Reading an antibody interface on a phosphotransferase

The starting design is an antibody Fv modelled against a phosphotransferase from Desulfovibrionaceae. It sits over a short turn between two target helices and reaches across to a nearby tyrosine.

Target sequence: MATLDEKIAELNRKYAAALGGRVAEIEAHLKAYESGGTANDLEKLYKAAHAVAGSARTFGLPEVTLKAKELELAARDYSDTKILHEKLSALKDCISS

Starting design: VH: QVQLQESGPGLVKPSETLSLTCTVSGFSVSDSFWHWVRQAPGKGLEWLGVIVSGGTTNYNTPFTSRLTISVDTSKNQFSLKLSSVTAADTAVYYCARLTVGDPDHWGQGTLVTVSS VL: EIVLTQSPDFQSVTPKEKVTITCRASQSVIIYLHWYQQKPDQSPKLLIKHASTLMSGIPSRFSGSGSGTDFTLTINSLEAEDAATYYCQQNFEYPITFGQGTKLEIK

Here is the predicted structure of the unmutated complex.
Amino acid sequence: MATLDEKIAELNRKYAAALGGRVAEIEAHLKAYESGGTANDLEKLYKAAHAVAGSARTFGLPEVTLKAKELELAARDYSDTKILHEKLSALKDCISS
Amino acid sequence: QVQLQESGPGLVKPSETLSLTCTVSGFSVSDSFWHWVRQAPGKGLEWLGVIVSGGTTNYNTPFTSRLTISVDTSKNQFSLKLSSVTAADTAVYYCARLTVGDPDHWGQGTLVTVSS
Amino acid sequence: EIVLTQSPDFQSVTPKEKVTITCRASQSVIIYLHWYQQKPDQSPKLLIKHASTLMSGIPSRFSGSGSGTDFTLTINSLEAEDAATYYCQQNFEYPITFGQGTKLEIK
């Protein structure tokens, strides 16, 4: 039988796996934006970052929430790809530590 | 400031290749999104295509078989080649820097006439 | 391909009057609709970006509104120098497309 601590640990592993997939999706949208430069690609990046900020807040991950929000705002403000990469790198660092 | 200037022959014979160069100053041609747009006399604006950093291109559908856009980083230029031209290709050709976030930059345009 | 349809094609206008030009997209471009002014023998000049953002140096009599598929350019008090052709343009998806243009003349 699983203890409460074991159930919490399993929930955290499931979220971490889902978060990794969402960050990979964000990275794919940034790559598409770099390659095509359309507003649709930037909009997809914005929406994906917004979704990560929302789920990270729900799971009580304030550093992930902050870095995802910074990336979201950079995308909303039409920042150049260098800035978007810096914000994405900070988000990736946050979830891998 | 960023400035773009088109150059090339103003007259091209039917069936030959139209070739234009855009010289970029105030910005590196290796960075950003470099577009060609044309306008036939008395007509509207028609987007031809784009080249982005890394050399990826996207061409408007009617031109995919005839259009080549390329970059020469050593001269800070990008160029247009349109093969097999007809009188329908007579237009003012503009080069431009168009991005999602930044203000636009346009060349002043160059008229290319396709005539025997 | 996203088709942009402007209305009207042509309008003759008295100075100081309000002018409204519309642009309809065949599918949503969200806010990624831009307005250009072009005078004879000149390159296009960007007036409004992202539906409603007035570019630096453009007179405040110009404004833009709309989202999705329906967009409007407004000139609140027409000046003689505003006689030009106006184009809407979308960069939401490739190919980048322009409206067919609206020519404004002064009566």
């Amino acid at each position: 039988m699983a203890t409460l601590d074991e159930k919490i640990a399993e929930l955290n592993r499931k979220y971490a796996a889902a978060l990794g997939g969402r960050v990979a999706e964000i990275e794919a949208h940034l790559k598409a934006y770099e390659s095509g430069g359309t507003a649709n690609d930037l909009e997809k990046l914005y929406k994906a970052a917004h979704a990560v900020a929302g789920s990270a807040r729900t799971f009580g991950l304030p550093e992930v929430t902050l870095k995802a929000k910074e990336l979201e705002l950079a995308a909303r403000d039409y920042s150049d790809t260098k800035i978007l990469h810096e914000k994405l790198s900070a988000l990736k660092d946050c979830i891998s530590s | 400031q960023v400035q773009l200037q088109e150059s090339g022959p103003g007259l091209v014979k039917p069936s030959e290749t139209l070739s234009l160069t855009c010289t970029v100053s105030g910005f590196s041609v290796s960075d950003s999104f470099w577009h060609w747009v044309r306008q036939a006399p008395g007509k509207g604006l028609e987007w031809l295509g784009v080249i982005v950093s890394g050399g990826t291109t996207n061409y408007n559908t009617p031109f995919t078989s005839r259009l080549t856009i390329s970059v020469d980083t050593s001269k800070n230029q990008f160029s247009l080649k349109l093969s097999s031209v007809t009188a329908a290709d007579t237009a003012v050709y503009y080069c431009a820097r168009l991005t999602v976030g930044d203000p636009d930059h346009w060349g002043q345009g160059t008229l290319v006439t396709v005539s025997s | 391909e996203i088709v942009l349809t402007q209305s009207p094609d042509f309008q003759s206008v008295t100075p100081k009057e309000k002018v409204t030009i519309t642009c309809r997209a065949s599918q949503s471009v969200i806010i990624y609709l831009h307005w250009y002014q072009q005078k004879p023998d000149q390159s296009p000049k960007l007036l409004i970006k992202h539906a409603s953002t007035l570019m630096s140096g453009i007179p405040s009599r110009f404004s833009g509104s709309g989202s999705g598929t329906d967009f409007t350019l407004t000139i609140n008090s027409l000046e003689a120098e505003d006689a030009a052709t106006y184009y809407c343009q979308q960069n939401f998806e490739y190919p980048i497309t322009f409206g067919q243009g609206t020519k404004l003349e002064i009566k």

All structures and binding effects here come from a computer model, and none has been measured. Residues are numbered sequentially along each chain, not by an antibody scheme.

Heavy-chain Val52 and Phe33 rest against target Ser35 and Gly37 respectively, while heavy-chain Val100 meets target Ala39, Leu42 and Tyr78. Light-chain Tyr32 and His50 also touch Tyr78, and light-chain Ile30 and Tyr32 reach target Glu43. In CDR-L3, light-chain Asn91, Phe92 and Tyr94 hydrogen-bond to the target backbone. Each round mutates the best design so far, called the parent.

Q: Heavy-chain Gly101 in CDR-H3 only grazes target Tyr78. What does G101K do?

A: Predicted affinity is about unchanged, and the parent stays. The lysine lies against Tyr78, but heavy-chain Val100 loses contact with target Leu42, so gain and loss may cancel.

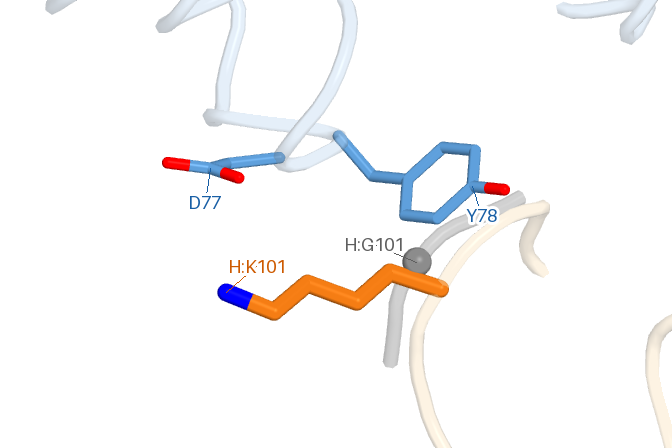
Heavy-chain G101K near target Asp77 and Tyr78, with the old side chain gray, the new one orange and target residues blue. Throughout, dashed lines are the polar contacts of just the one model drawn; the text follows the consensus of the predictions, so the two can differ.

Q: Light-chain Phe92 rests on target Ala39 and Asn40, and its backbone hydrogen-bonds to that of Asn40. How does F92R fare?

A: Predicted affinity falls sharply. The model cannot place this variant reliably, but a flexible, charged side chain is plausibly a poor substitute for a flat, nonpolar ring.

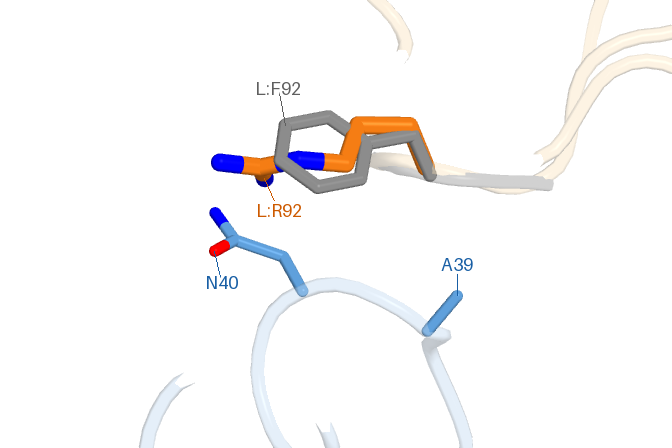
Light-chain F92R, laid onto the parent's pose, with target Ala39 and Asn40.

Q: What if light-chain F92S puts a small polar residue in place of that ring beside target Ala39 and Asn40?

A: The mutation is predicted to weaken binding, and the pose is uncertain. Serine has the same backbone groups, so the cost probably lies in the lost packing surface.

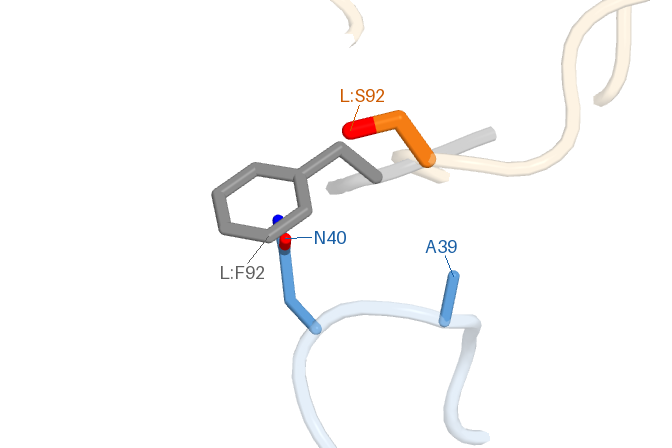
Light-chain F92S beside target Ala39 and Asn40.

Q: Heavy-chain Val100 contacts target Ala39, Leu42 and Tyr78, and light-chain His50 in CDR-L2 leans on Tyr78. What comes of heavy-chain V100L/light-chain H50M?

A: Predicted affinity falls a long way, with no dependable structure to inspect. Leucine may crowd the space that valine fills, or methionine may suit Tyr78 less than a ring does. This round cannot separate the two.

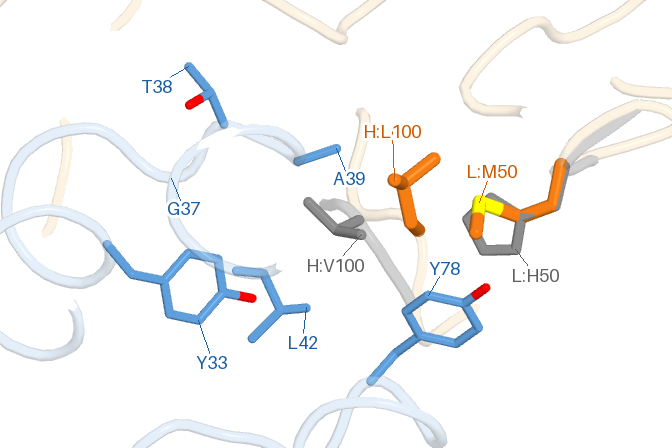
Heavy-chain V100L/light-chain H50M, laid onto the parent's pose, with target Ala39, Leu42 and Tyr78.

Q: Light-chain F92Y adds a hydroxyl to the ring that meets target Ala39 and Asn40. What follows?

A: Predicted affinity falls. The placement is unreliable, so the cause is open, though the hydroxyl may lack room or a hydrogen-bonding partner.

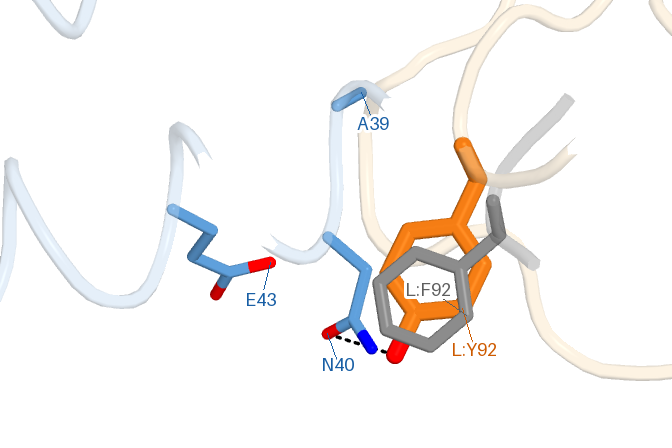
Light-chain F92Y with target Ala39, Asn40 and Glu43.

Q: Light-chain Tyr32 in CDR-L1 touches target Ala39 and Tyr78 and hydrogen-bonds to Glu43. What is the effect of Y32G?

A: It is predicted to weaken binding greatly, and no clear pose emerges. Glycine removes both the packing ring and the hydroxyl that suits a carboxylate, which likely accounts for the loss.

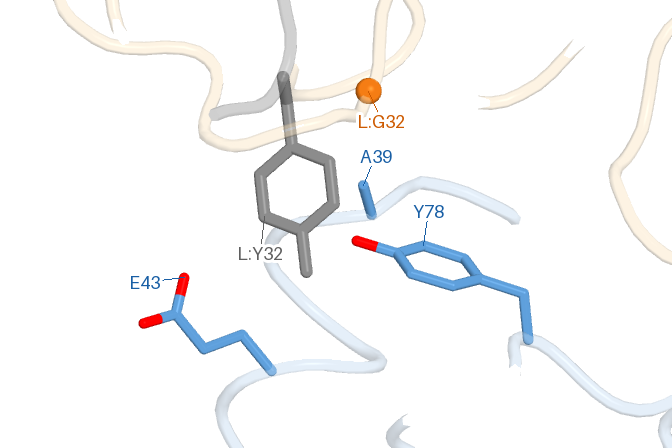
Light-chain Y32G with target Ala39, Glu43 and Tyr78.

Q: Heavy-chain Val52 in CDR-H2 sits against target Ser35. What is the effect of V52G?

A: Predicted affinity rises, and this variant becomes the parent. Gly52 has no lasting target contact, but heavy-chain Phe33 now reaches target Glu34. Removing the branched side chain may let its neighbors settle closer to the end of the helix.

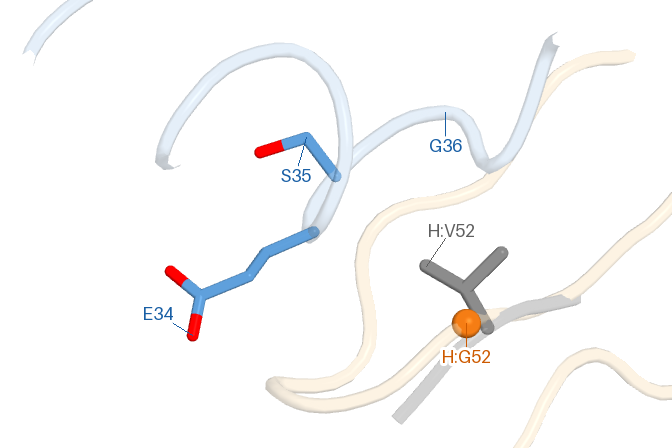
Heavy-chain V52G near target Glu34, Ser35 and Gly36.

Q: Heavy-chain Phe33 in CDR-H1 now covers target Glu34, Gly36 and Gly37, while light-chain Phe92 still meets target Ala39 and Asn40. How does heavy-chain F33N/light-chain F92Y compare?

A: Predicted affinity falls steeply, leaving the pose unresolved. F92Y was already unfavorable alone in the earlier parent. Losing a ring that can lie on exposed glycine backbone may add to the cost, but F33N is not tested separately.

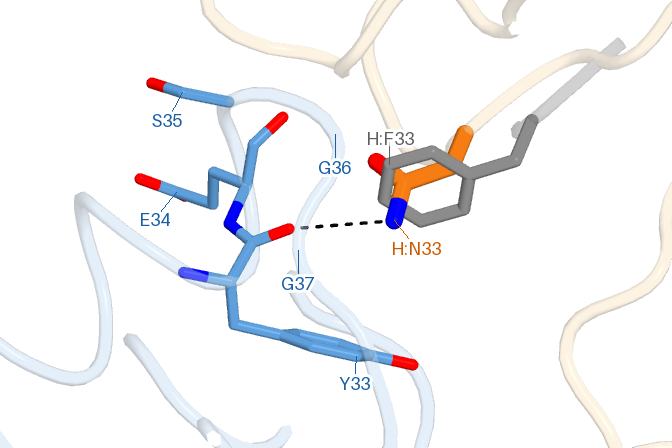
Heavy-chain F33N with target residues Tyr33 through Gly37.

Q: Heavy-chain Val100 nestles among target Thr38, Ala39, Leu42 and Tyr78. What happens with V100G?

A: Binding is predicted to weaken severely. The new contacts cannot be trusted, but deleting the side chain probably leaves this largely nonpolar patch unfilled.

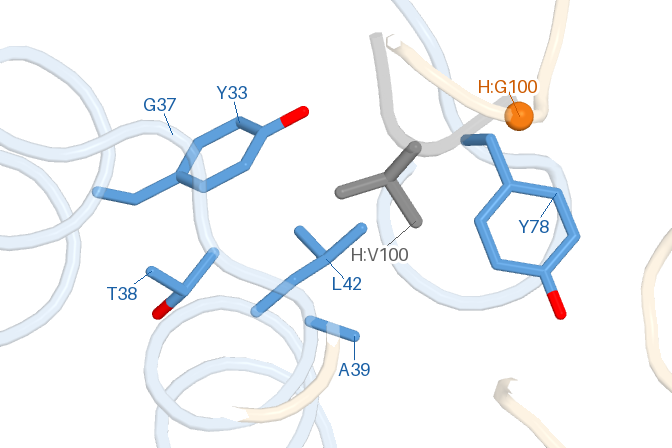
Heavy-chain V100G, laid onto the parent's pose, with target Thr38, Ala39, Leu42 and Tyr78.

Q: Light-chain Asn91 forms a backbone-to-backbone hydrogen bond with target Ala39. What does the similarly shaped N91D do?

A: Predicted affinity falls. The backbone bond survives and light-chain Glu93 gains contact with target Asn40, so the contacts do not explain the result. One possibility is the cost of partly burying a negative charge.

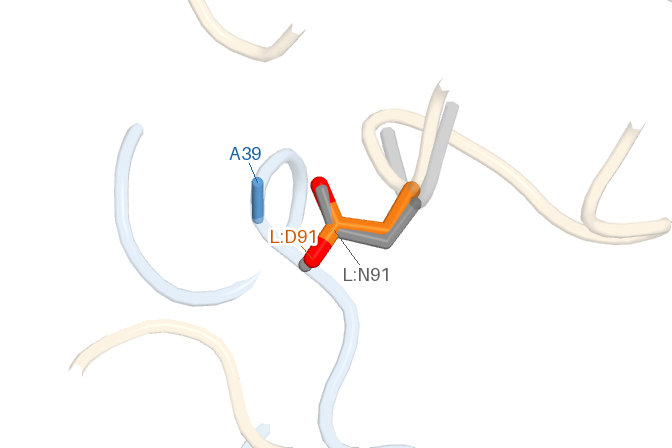
Light-chain N91D beside target Ala39.

Q: With heavy-chain V52G in the parent, heavy-chain Gly101 still only brushes target Tyr78. What does G101K do in this setting?

A: Here it is predicted to strengthen binding, and it joins V52G in the parent. As before, the lysine lies against Tyr78, probably using its long hydrocarbon stem, and heavy-chain Val100 loses target Leu42. These contacts do not explain the different outcome, though V52G may shift the fit enough for the trade to pay.

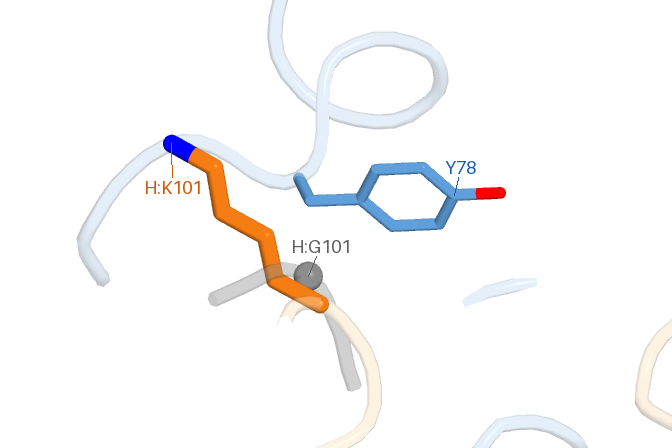
Heavy-chain G101K beside target Tyr78.

Q: Heavy-chain Thr56 in CDR-H2 skims target Ser35, and light-chain Phe92 has both packing and backbone hydrogen bonds with target Ala39 and Asn40. What results from heavy-chain T56N/light-chain F92H?

A: There is a large fall in predicted affinity, and the model settles on no convincing arrangement. A smaller, more polar ring at position 92 could be responsible, but so could the change at position 56.

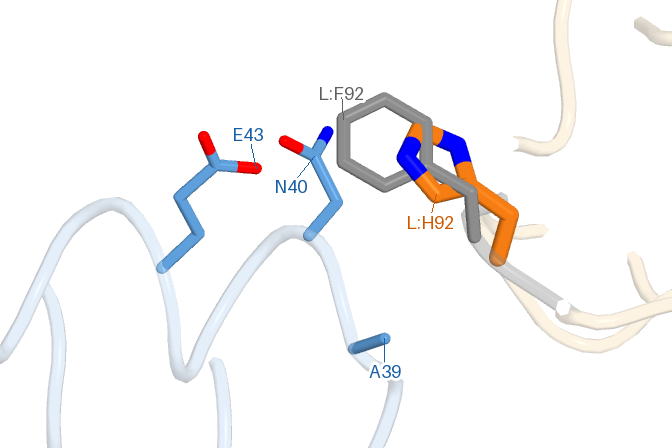
Light-chain F92H with target Ala39, Asn40 and Glu43.

Q: Heavy-chain Phe33 lies across target Ser35, Gly36 and Gly37, and heavy-chain Ser53 in CDR-H2 just reaches target Glu34. How does F33E/S53G fare?

A: The pair is predicted to weaken binding. The glutamate makes only glancing contact with Gly36 and Gly37, and the new glycine has no stable partner. Lost ring packing is a likely cause, although either mutation may contribute.

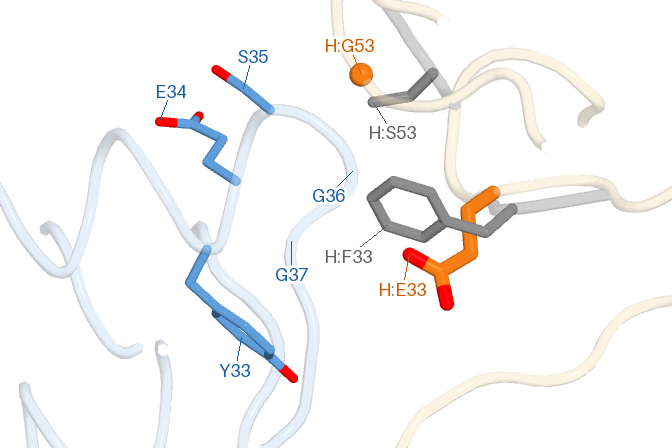
Heavy-chain F33E/S53G with target residues Tyr33 through Gly37.

Q: Light-chain F92L swaps the ring on target Ala39 and Asn40 for a branched nonpolar side chain. What happens?

A: Predicted affinity falls sharply. Leucine still touches both residues and keeps the backbone bond to Asn40, but the one to Ala39 is gone. Phenylalanine's particular shape may help hold the loop in register, since nonpolar character alone is not enough.

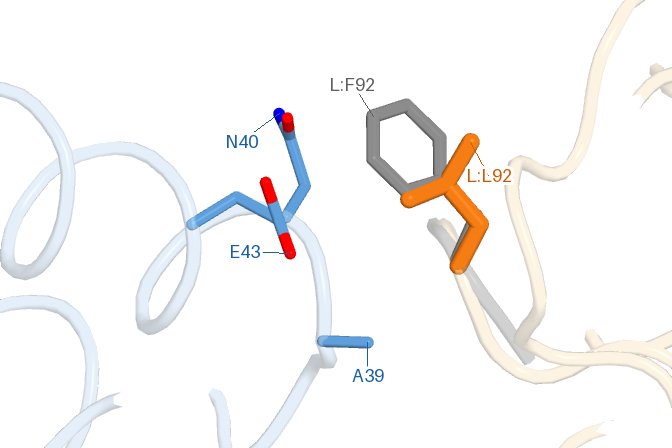
Light-chain F92L with target Ala39, Asn40 and Glu43.

Q: Heavy-chain Thr56 has only marginal contact with target Ser35. What does lengthening it with T56Q do?

A: It is predicted to weaken binding greatly. Glutamine makes fuller contact with Ser35, so the contacts give no explanation. Perhaps the short, branched threonine supports the shape of CDR-H2.

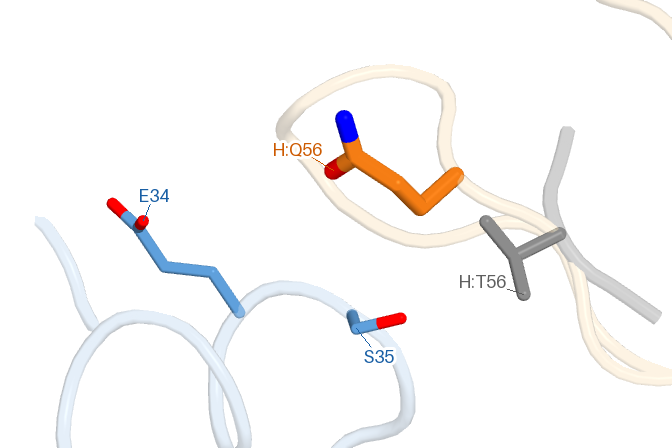
Heavy-chain T56Q near target Glu34 and Ser35.

Q: Light-chain Tyr32 presses against target Ala39, Glu43 and Tyr78 and hydrogen-bonds to Glu43. How does Y32N compare?

A: Predicted affinity falls far below the parent's. Asparagine retains only the contact with Ala39. Although it can form hydrogen bonds, it seems too short to span the site as tyrosine does, which agrees with the glycine result.

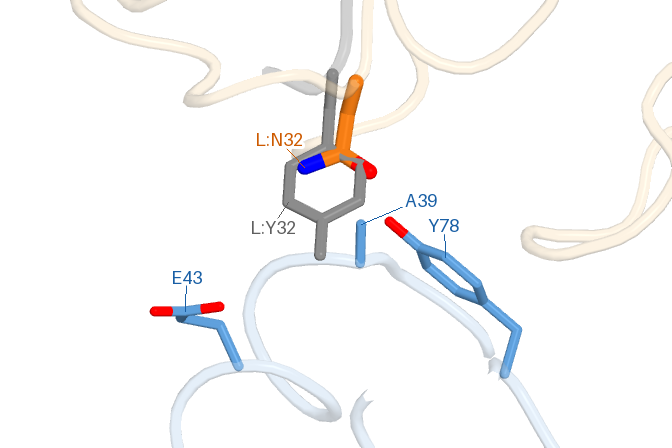
Light-chain Y32N with target Ala39, Glu43 and Tyr78.

Q: Heavy-chain Ser32 in CDR-H1 has no persistent target contact. Light-chain Tyr94 touches target Gly36 and Thr38 and hydrogen-bonds to the Gly36 backbone. What comes of heavy-chain S32P/light-chain Y94N?

A: Predicted affinity rises, and both mutations are kept. The asparagine preserves the Gly36 bond and the Thr38 contact, while the proline grazes target Thr81. Heavy-chain Phe33 gains target Tyr33 and Thr81, and heavy-chain Ser53 forms a backbone-to-backbone bond with target Glu34. Proline may stiffen its loop, or the smaller asparagine may allow a closer approach, but neither can be credited alone.

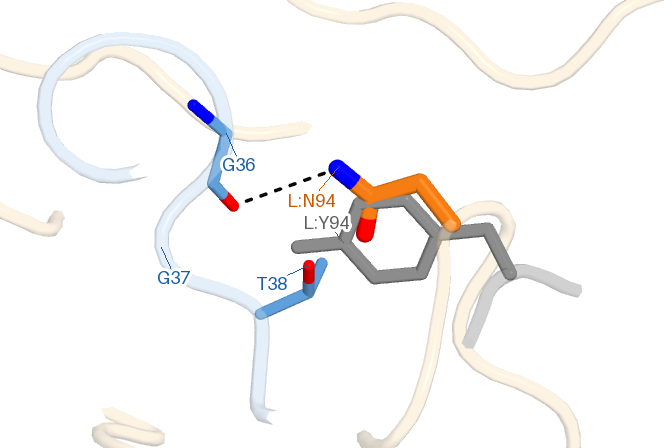
Light-chain Y94N with target Gly36, Gly37 and Thr38.

The best design overall carries heavy-chain S32P/V52G/G101K and light-chain Y94N. Its predicted affinity is far above that of the starting design, and its interface is modelled with confidence.

Final design: VH: QVQLQESGPGLVKPSETLSLTCTVSGFSVSDPFWHWVRQAPGKGLEWLGVIGSGGTTNYNTPFTSRLTISVDTSKNQFSLKLSSVTAADTAVYYCARLTVKDPDHWGQGTLVTVSS VL: EIVLTQSPDFQSVTPKEKVTITCRASQSVIIYLHWYQQKPDQSPKLLIKHASTLMSGIPSRFSGSGSGTDFTLTINSLEAEDAATYYCQQNFENPITFGQGTKLEIK

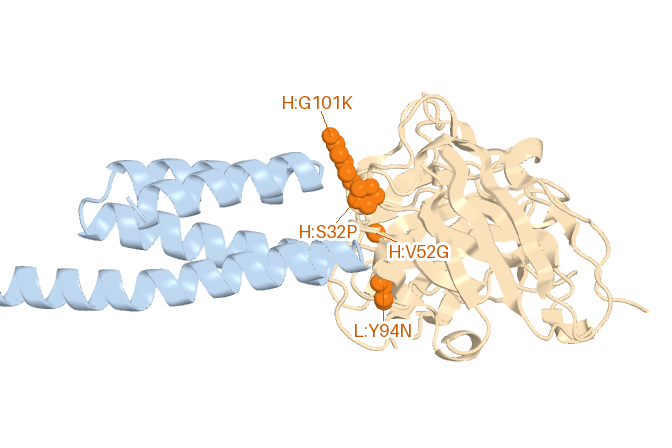
The whole final complex, with the target pale blue, the binder pale orange and side chains that differ from the start as orange spheres.

On this target, the predictions favor a binder that hydrogen-bonds to the exposed backbone from Glu34 to Asn40 and surrounds those bonds with closely fitting side chains. Heavy-chain Ser53 and light-chain Asn91, Phe92 and Asn94 supply the bonds. Light-chain position 92 favors phenylalanine over every replacement tried, and light-chain position 32 favors a tyrosine that spans target Ala39, Glu43 and Tyr78. Heavy-chain position 100 suits a compact nonpolar valine. A ring at heavy-chain position 33 appears to suit the target's glycine turn, though that evidence comes from paired mutations.

Around this core, the predictions favor glycine at heavy-chain position 52 and, with it present, lysine at heavy-chain position 101 against target Tyr78. Heavy-chain Pro32 and light-chain Asn94 are favored as a pair. The predictions argue against shrinking the core side chains, placing aspartate at light-chain position 91, or extending heavy-chain Thr56 to glutamine, even though the last two add contact with the target.